# Reshaping a minibinder against Phytophthora ribonuclease H

The target, ribonuclease H from Phytophthora: MDPNVKAFVAFCDGSALRNGSPDCTAAYAALFPHNQAWNEIKVLRGTLATSNRAEYSAAHAVMKRAAKMDPSRTQPVIIFTDSELLIDTMYCYIHKWRRNGWINSSGGSVKNRNLIENILRVAGNRVMMFRHVRAHTGRQEWEYDWNNTADYMAREAARNWDERNY

The starting design, a 73-residue minibinder: MNILGAAKSPEEFKKAYKIAKRGLKNYYGDDEEFDEDYYEDIFEDNIDKIKKYFKEIFGEDLSDSDLELDDDD

Co-folded model of the target and the binder:
């Protein structure tokens, strides 16, 4: 193991206006504090747009960037997010779903399966770590501030799209 | 805090955790405004959750020594 290998670090957040409706406008932000030229803010439209899909899409964008910048997959990716669903999916649910054929607890097909599988495919054998960003407490000011920035940029992207198109 | 999207064995999980921890340490080493105590807090705050996920995934207990980085070489 190369003791000098450096992680990719990104903050991911997704947001939605009218989440759960057919006219939902969702957006995500993927921000790289040490490489801000890589920042990606995108609007999601269509019948599948949700805040949850935006959270997954942000993580997917980060993994695609890492694959482009480090094709040999030697550098780990560390994603900071406030999405408990993204974290629980990546650490717990995918292990269950791979064994049961991607069936959720209600007996139906897992939502967003193809996007989740794409994240895993792009990652390959790259190490991914997800960290839950908590509310501002103690010494976590840096991660709280960057998460708030990602939240703001995702919310503004969705609002700006709506103002131009509705 | 969470680790690894794709670990398939206890050994892969432990290896991946150490890679991530060292990678994050090196990431913060380029930033003069971050300190070692903050970096350690990131990993200490969530160690119990990491052990819980490991137990749920693999059915085995994870010790603190399993997660220590090698500082000497």
């Amino acid at each position: 193991m190369d003791p000098n290998v450096k992680a990719f670090v990104a903050f991911c957040d997704g947001s939605a206006l009218r989440n759960g409706s057919p006219d939902c406008t969702a957006a995500y932000a993927a921000l790289f504090p040490h490489n801000q030229a890589w920042n990606e803010i995108k609007v999601l439209r269509g019948t599948l747009a949700t805040s949850n899909r935006a959270e997954y899409s942000a993580a997917h964008a980060v993994m695609k960037r890492a694959a482009k910048m480090d094709p040999s997959r030697t550098q780990p990716v560390i994603i900071f997010t406030d999405s408990e669903l993204l974290i629980d999916t990546m650490y717990c649910y995918i292990h269950k779903w791979r064994r049961n054929g991607w069936i959720n607890s209600s007996g139906g097909s897992v939502k967003n399966r193809n996007l989740i599988e794409n994240i895993l495919r792009v990652a390959g054998n790259r190490v991914m770590m997800f960290r839950h960003v908590r509310a501002h407490t103690g010494r976590q000011e840096w991660e709280y501030d960057w998460n708030n920035t990602a939240d703001y940029m995702a919310r503004e992207a969705a609002r700006n799209w709506d103002e131009r198109n509705y | 805090m969470n680790i690894l999207g794709a670990a398939k064995s206890p050994e892969e999980f432990k290896k991946a955790y150490k890679i991530a921890k060292r990678g994050l340490k090196n990431y913060y080493g380029d930033d003069e405004e971050f300190d070692e105590d903050y970096y350690e807090d990131i990993f200490e705050d969530n160690i119990d959750k990491i052990k819980k996920y490991f137990k749920e995934i693999f059915g085995e207990d994870l010790s603190d020594s399993d997660l220590e980085l090698d500082d000497d070489d």

The binder has an N-terminal loop and two helices. Helix 1 lies near the target's N-terminal segment, H34 and W142. Helix 2 runs from the target's R139 past its M128–H132 strand to the helix bearing Y91 and H95.

All structures and binding effects here are computed predictions, not experimental measurements. Each round makes three replacements in the current lead, initially the starting design, and these are dropped unless the variant takes over.

## Helix 1 and the target's N-terminal segment

Round 1 tries I19V, R22K and I57F, and predicted binding is about the same. The shorter V19 keeps target P76 and V127 but loses target M1. K22, long and basic like arginine, still rests against target P3, while F57 moves from target H95 to R99.

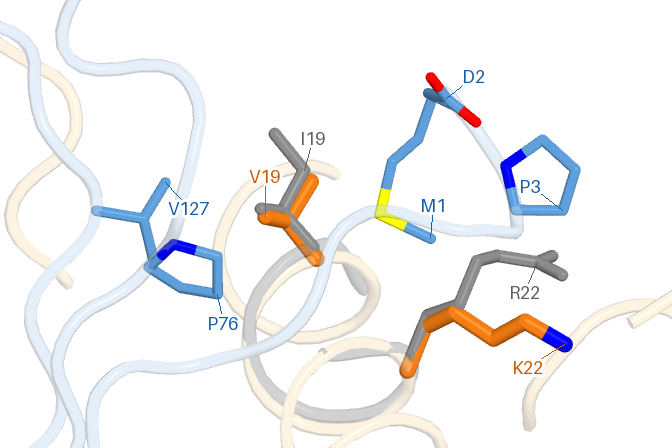
I19V and R22K near target M1, P3, P76 and V127, with old side chains gray, new ones orange and target residues blue. Dashes in these pictures mark polar contacts in a single prediction; the text goes by what most predictions agree on, which may be fewer bonds.

In round 2, L24N, Y28V and I57R are expected to reduce affinity sharply. The variant has no reliable placement on the target. In the lead, L24 covers target I78 and Y28 covers target W142, greasy contacts that a polar asparagine and a short valine probably cannot maintain. R57 may also put positive charge near target R99. Any of the three could be responsible.

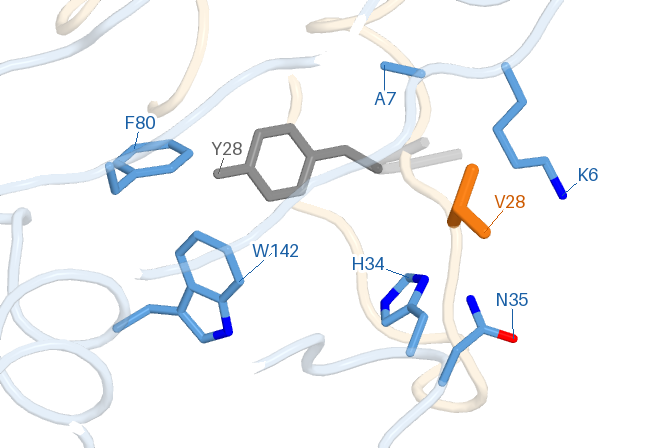
Y28V near target H34, F80 and W142, with the variant laid onto the earlier pose.

Round 3 brings M1E, D30E and I57L, with little change in predicted binding. The binder's first residue, previously without a lasting partner, forms a salt bridge with target R98. E30 preserves the bridge to target K6, and L57 meets target H95 as isoleucine did. An added charge pair need not help, perhaps because exposed charges are already well served by water.

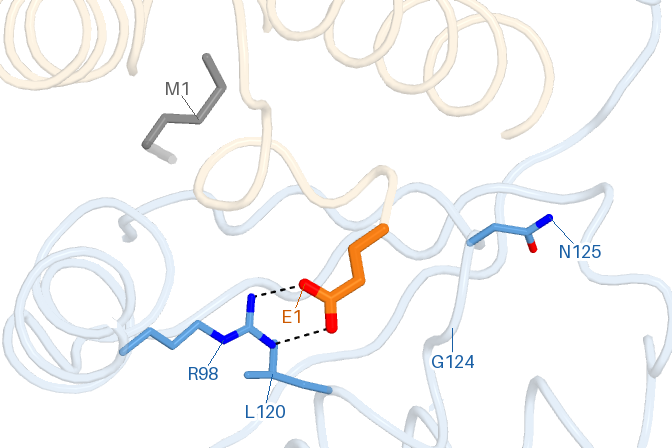
M1E near target R98, L120 and N125, with the old binder laid onto the new pose.

G5Q, I19W and D30M, in round 4, leave expected affinity roughly unchanged. Q5 reaches target I94 and L120, and its backbone hydrogen-bonds to target H95. The large W19 adds target D2, V5 and a hydrogen bond to the T74 backbone. M30 trades the salt bridge with target K6 for nonpolar contact with K6 and H34. Meanwhile helix 2 loses contacts with target M129, R131 and Q140, which may offset the gains.

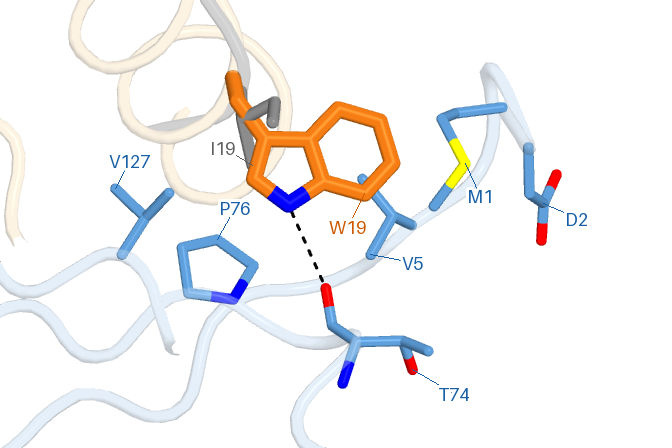
I19W among target M1, D2, V5, T74, P76 and V127.

## The binder's N-terminal loop

Round 5 tests N2F, I19T and Y38T, and predicted binding holds level. F2 lies against target N125 and V127, where asparagine had no persistent contact. T19, like valine, keeps target P76 and V127. T38 only grazes target R139, giving up the tyrosine's contact with target Q140 and hydrogen bond to E143. Either these contacts matter little or gain and loss cancel.

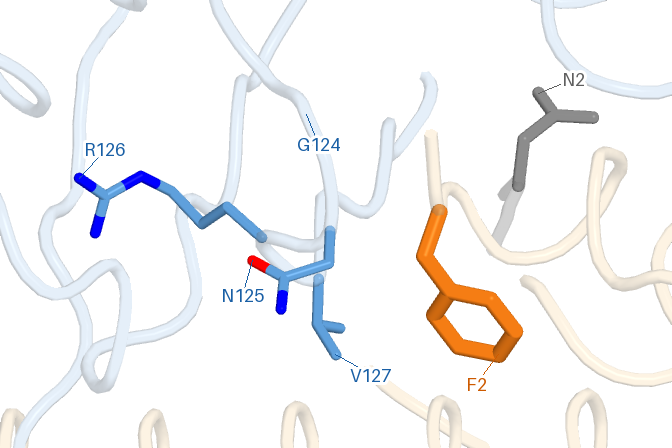
N2F beside target N125, R126 and V127, with the old binder laid onto the new pose.

Expected affinity hardly moves in round 6, with I3L, D37Q and I57Y. Residue 3 stays hydrophobic and switches from target M129 to M128. Q37 settles against target R139, which aspartate only brushed, and Y57 adds a hydrogen bond to target H95.

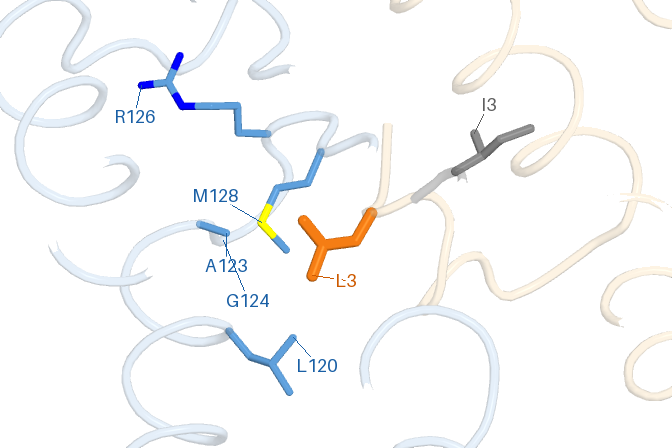
I3L near target L120, R126 and M128, with the old binder laid onto the new pose.

## The patch around target W142

Round 7 combines A6G, Y27F and D45K, for no clear difference in predicted binding. G6 skims the target helix around I94. F27 retains the tyrosine's contacts with target V9, H34 and W142 and adds K6, so the hydroxyl appears dispensable. The charge reversal at 45 gives up target R134 and Q140 and approaches the like-charged R139, but finds a salt bridge with target E141.

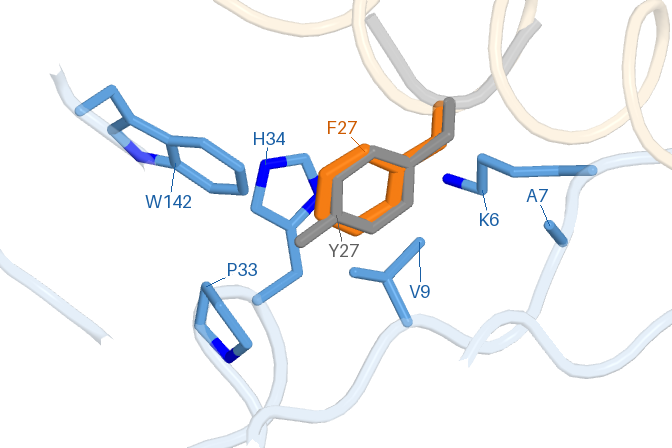
Y27F among target K6, V9, H34 and W142.

With I19F, Y27V and D45S, round 8 yields similar predicted binding. F19 adds target V5 to the isoleucine's partners, and S45 hydrogen-bonds to target R131 instead of pairing with R134. V27 loses target V9 and W142 but touches K6, A7 and H34. Binder Y28 now engages target H34 too, possibly making up for the missing ring.

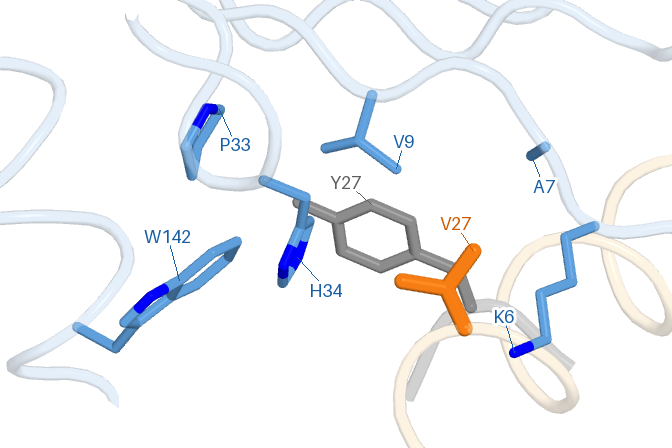
Y27V near target K6, A7, V9, H34 and W142.

Round 9 introduces F34L, D35S and F43L, and the expected effect on affinity is negligible. Leucine at 34 still covers target W142, suggesting that a nonaromatic hydrophobe suffices. S35 loses the salt bridge to target R139, and L43 leaves target M129, making only glancing contact with R131. The contacts do not explain why these losses cost so little.

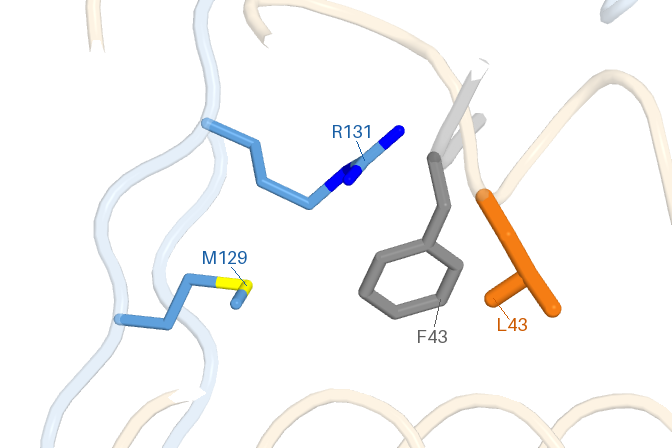
F43L near target M129 and R131.

## Around the target's M128–R134 stretch

In round 10, I19K, D45E and I57E give predicted binding on a par with the current lead. K19 keeps target P76 and hydrogen-bonds to the target T74 backbone, while losing M1 and V127. E45 preserves the salt bridge to target R134, and E57 leaves target H95 to pair with R99. That positions 19 and 57 accept charges suggests they sit at the interface's watery rim.

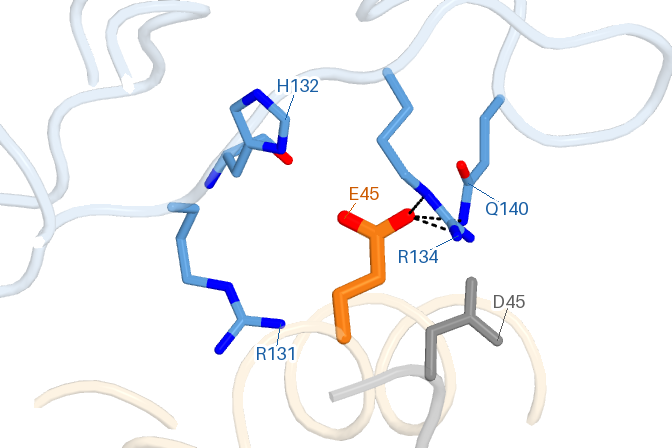
D45E near target R131, R134 and Q140.

Round 11 makes I3L, A20P and N26D, and predicted binding is far weaker. No dependable complex emerges. I3L was tolerated in round 6, so suspicion falls on the other two. Proline lacks a backbone NH and could distort helix 1 where A20 meets target M129. N26 hydrogen-bonds to the backbone of target P3 and V5, and aspartate cannot donate hydrogen bonds as the amide does. The round cannot separate these explanations.

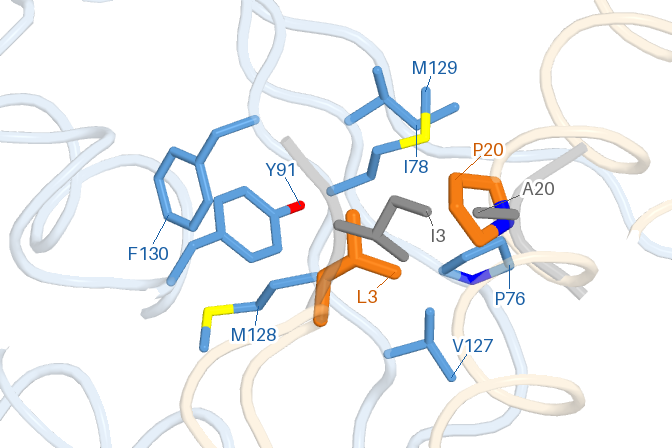
I3L and A20P near target I78, V127, M128 and M129, with the variant laid onto the earlier pose.

Y28F, D45I and I57E make no appreciable difference to expected affinity in round 12. F28 covers target W142 without needing a hydroxyl, and E57 again pairs with target R99. I45 lies along target R134 but forms neither the salt bridge nor the hydrogen bond to Q140. Position 45 has now accepted acidic, basic, polar and hydrophobic side chains.

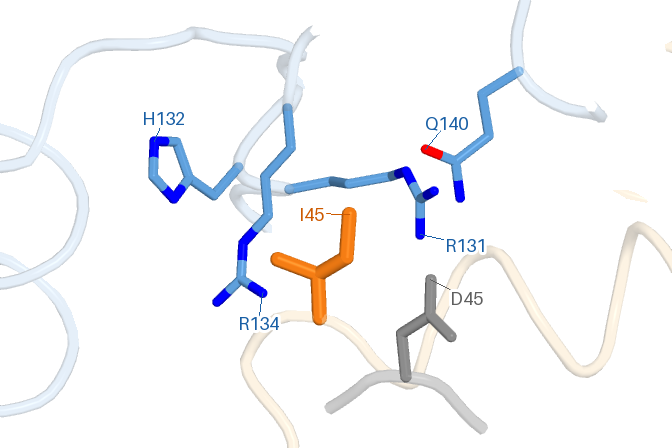
D45I near target R131, R134 and Q140, with the old binder laid onto the new pose.

Round 13 applies L4A, R22K and Y28F, which together are expected to enhance affinity, and the variant becomes the current lead. L4 touched target Y91, whereas A4 fits among target M90, Y91 and F130 and makes a backbone-to-backbone hydrogen bond with M128. K22 and F28 keep target P3 and W142, respectively, while binder D45 loses target R134. The loop's attachment to the target strand is a plausible source of the gain, though L4A is never tested alone.

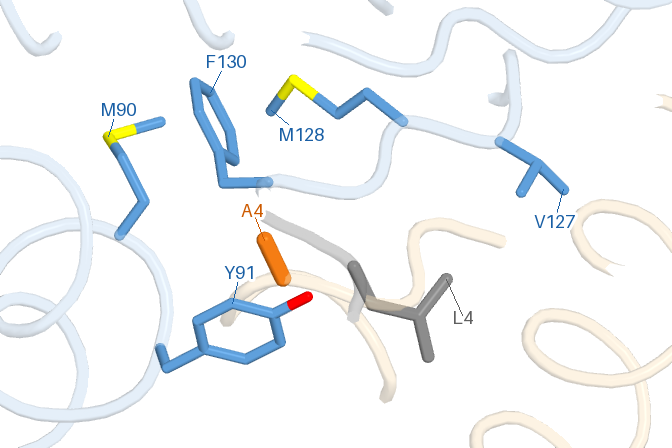
L4A among target M90, Y91, M128 and F130.

For A6P, F43G and N46H, in round 14, predicted binding matches the current lead's. P6 makes firmer contact with target R98 than alanine did. G43 gives up target M129, and H46 leaves target R131 to hover near Y91 and F130. Binder K49 gains a salt bridge with target E84, which may compensate, but the ring at 43 again seems expendable.

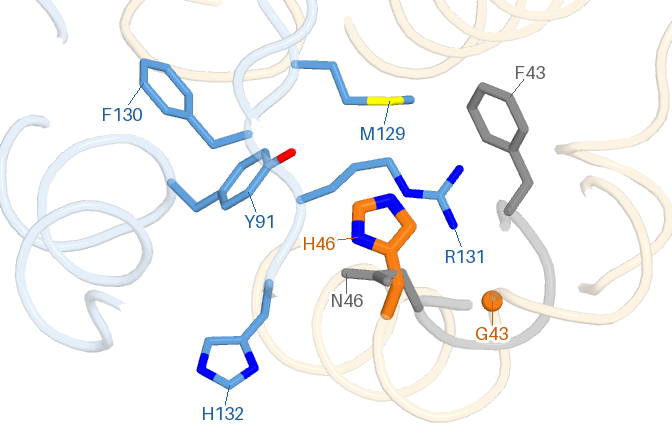
N46H and F43G near target Y91, M129, F130 and R131.

## The target's central strands and flanking helix

Round 15 tries A4L, Y17R and G23A. Predicted binding is stronger, and all three pass into the current lead. The binder shifts on the target, and the restored L4 now meets target V127 and M129 while keeping the backbone bond to M128, so that bond does not require alanine. R17 gives up the tyrosine's contact with target M129. A23 keeps glycine's backbone bond to target A7 and nestles among target V5, K6, A7 and P76. Its methyl may fill a gap and steady the helix, although the credit cannot be divided.

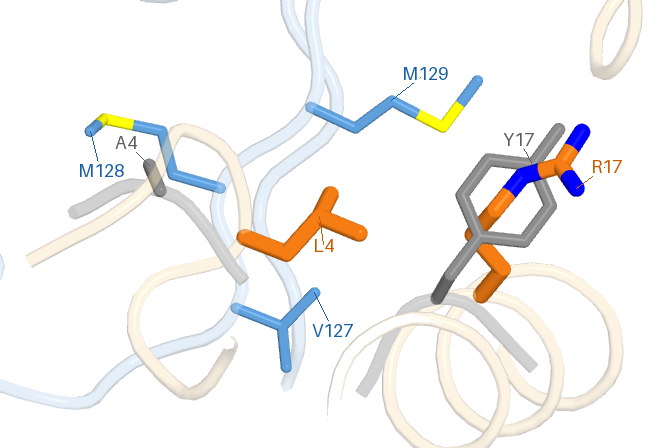
A4L and Y17R near target V127, M128 and M129, with the old binder laid onto the new pose.

A16L, A20N and I50Y, the replacements of round 16, are expected to enhance affinity and are carried into the current lead. L16 offers target V127 a larger hydrophobic side chain. N20 rests against target M129, which alanine only brushed in the previous lead. Y50 loses the isoleucine's contact with target Y91, but binder A6 picks that residue up, and binder N2 adds a backbone bond with target M128. Closer coverage of this strand may explain the gain.

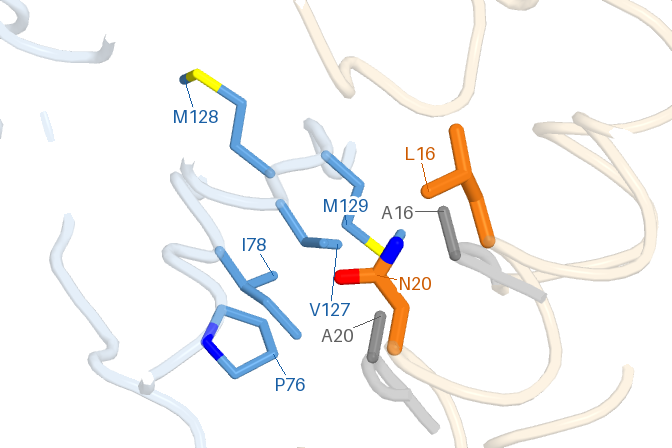
A20N and A16L near target P76, I78, V127 and M129.

In round 17, N2S, A23V and Y27S make predicted binding much weaker. The variant cannot be placed with any certainty. Serine may be too short to reproduce N2's hydrogen bond to the target N125 backbone, and branched valine may crowd the space by target A7 and P76. S27 removes the ring that touched target V9, H34 and W142. Valine was tolerated at 27 in round 8, so any harm there may reflect serine's polarity or smaller size.

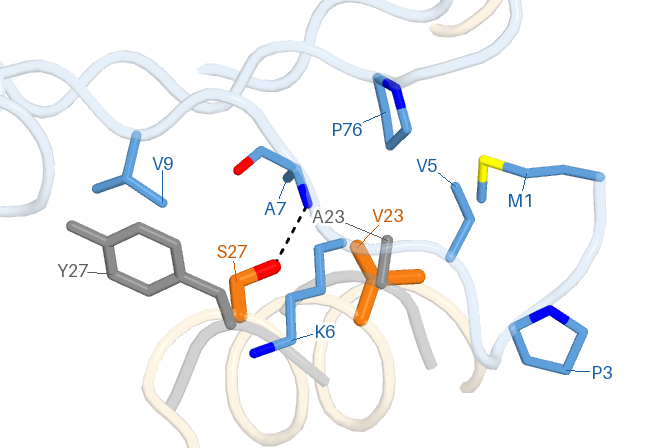
Y27S and A23V near target V5, A7, V9 and P76.

Round 18 tests L4Q, D41S and I57F, which are expected to reduce affinity. Q4 keeps the backbone bond to target M128 but sets a polar amide against the greasy M129. S41 loses the salt bridge to target R131 and the hydrogen bond to Q140. F57 keeps target H95 and exchanges C92 for R99. Since I57F was tolerated in round 1, on an earlier lead, the other two are likelier causes.

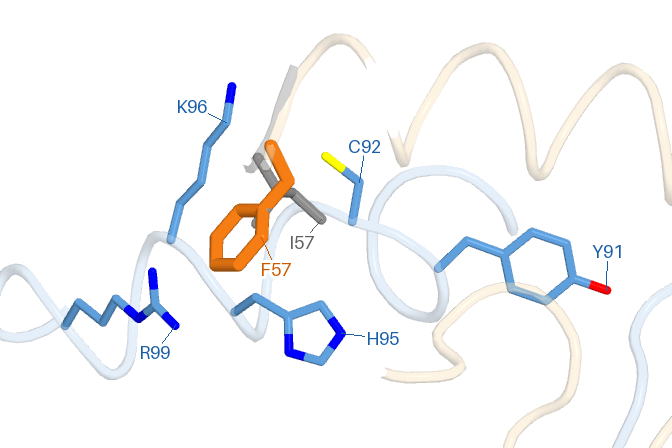
I57F near target C92, H95, K96 and R99.

## What the target wants

The best design overall comes from round 16, with far stronger predicted binding than the start and a confidently modelled interface. It carries A16L, Y17R, A20N, R22K, G23A, Y28F and I50Y, with leucine back at position 4.

Its sequence: MNILGAAKSPEEFKKLRKINKKALKNYFGDDEEFDEDYYEDIFEDNIDKYKKYFKEIFGEDLSDSDLELDDDD

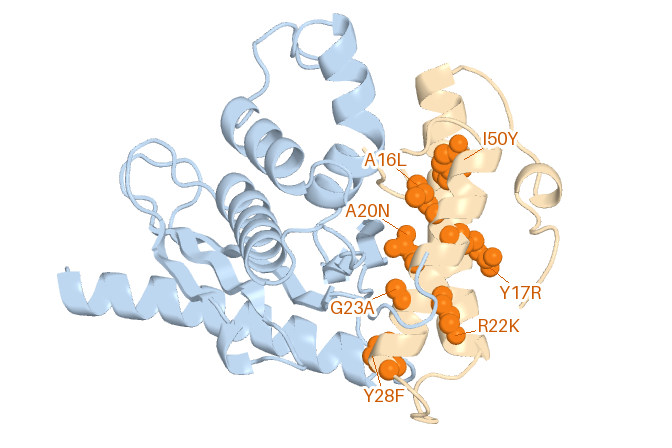
The final complex, with the target pale blue, the binder pale orange and side chains that differ from the start as orange spheres.

The predictions favor an N-terminal loop that pairs its backbone with target M128 through binder residues 2 and 4, with leucine or alanine at 4. On helix 1, they favor L16 against target V127, N20 against M129, a small alanine at 23 beside A7 and P76, and a hydrophobe at 24 over I78. Binder N26 supplies an amide for the target's N-terminal backbone, while hydrophobic side chains at 27, 28 and 34 cover the patch around target H34 and W142. On helix 2, an acid at 41 complements target R131, and Y53 meets target D88, Y91 and C92.

Binder positions 19, 45 and 57 accept varied chemistry, and extra salt bridges at the rim bring no evident predicted gain. The predictions argue against proline in helix 1, a branched residue at 23, polar residues at 4, 24 or 27, a short side chain at 28, and losing the amide at 26 or the acid at 41. Each warning is tentative, because every replacement was tested alongside others.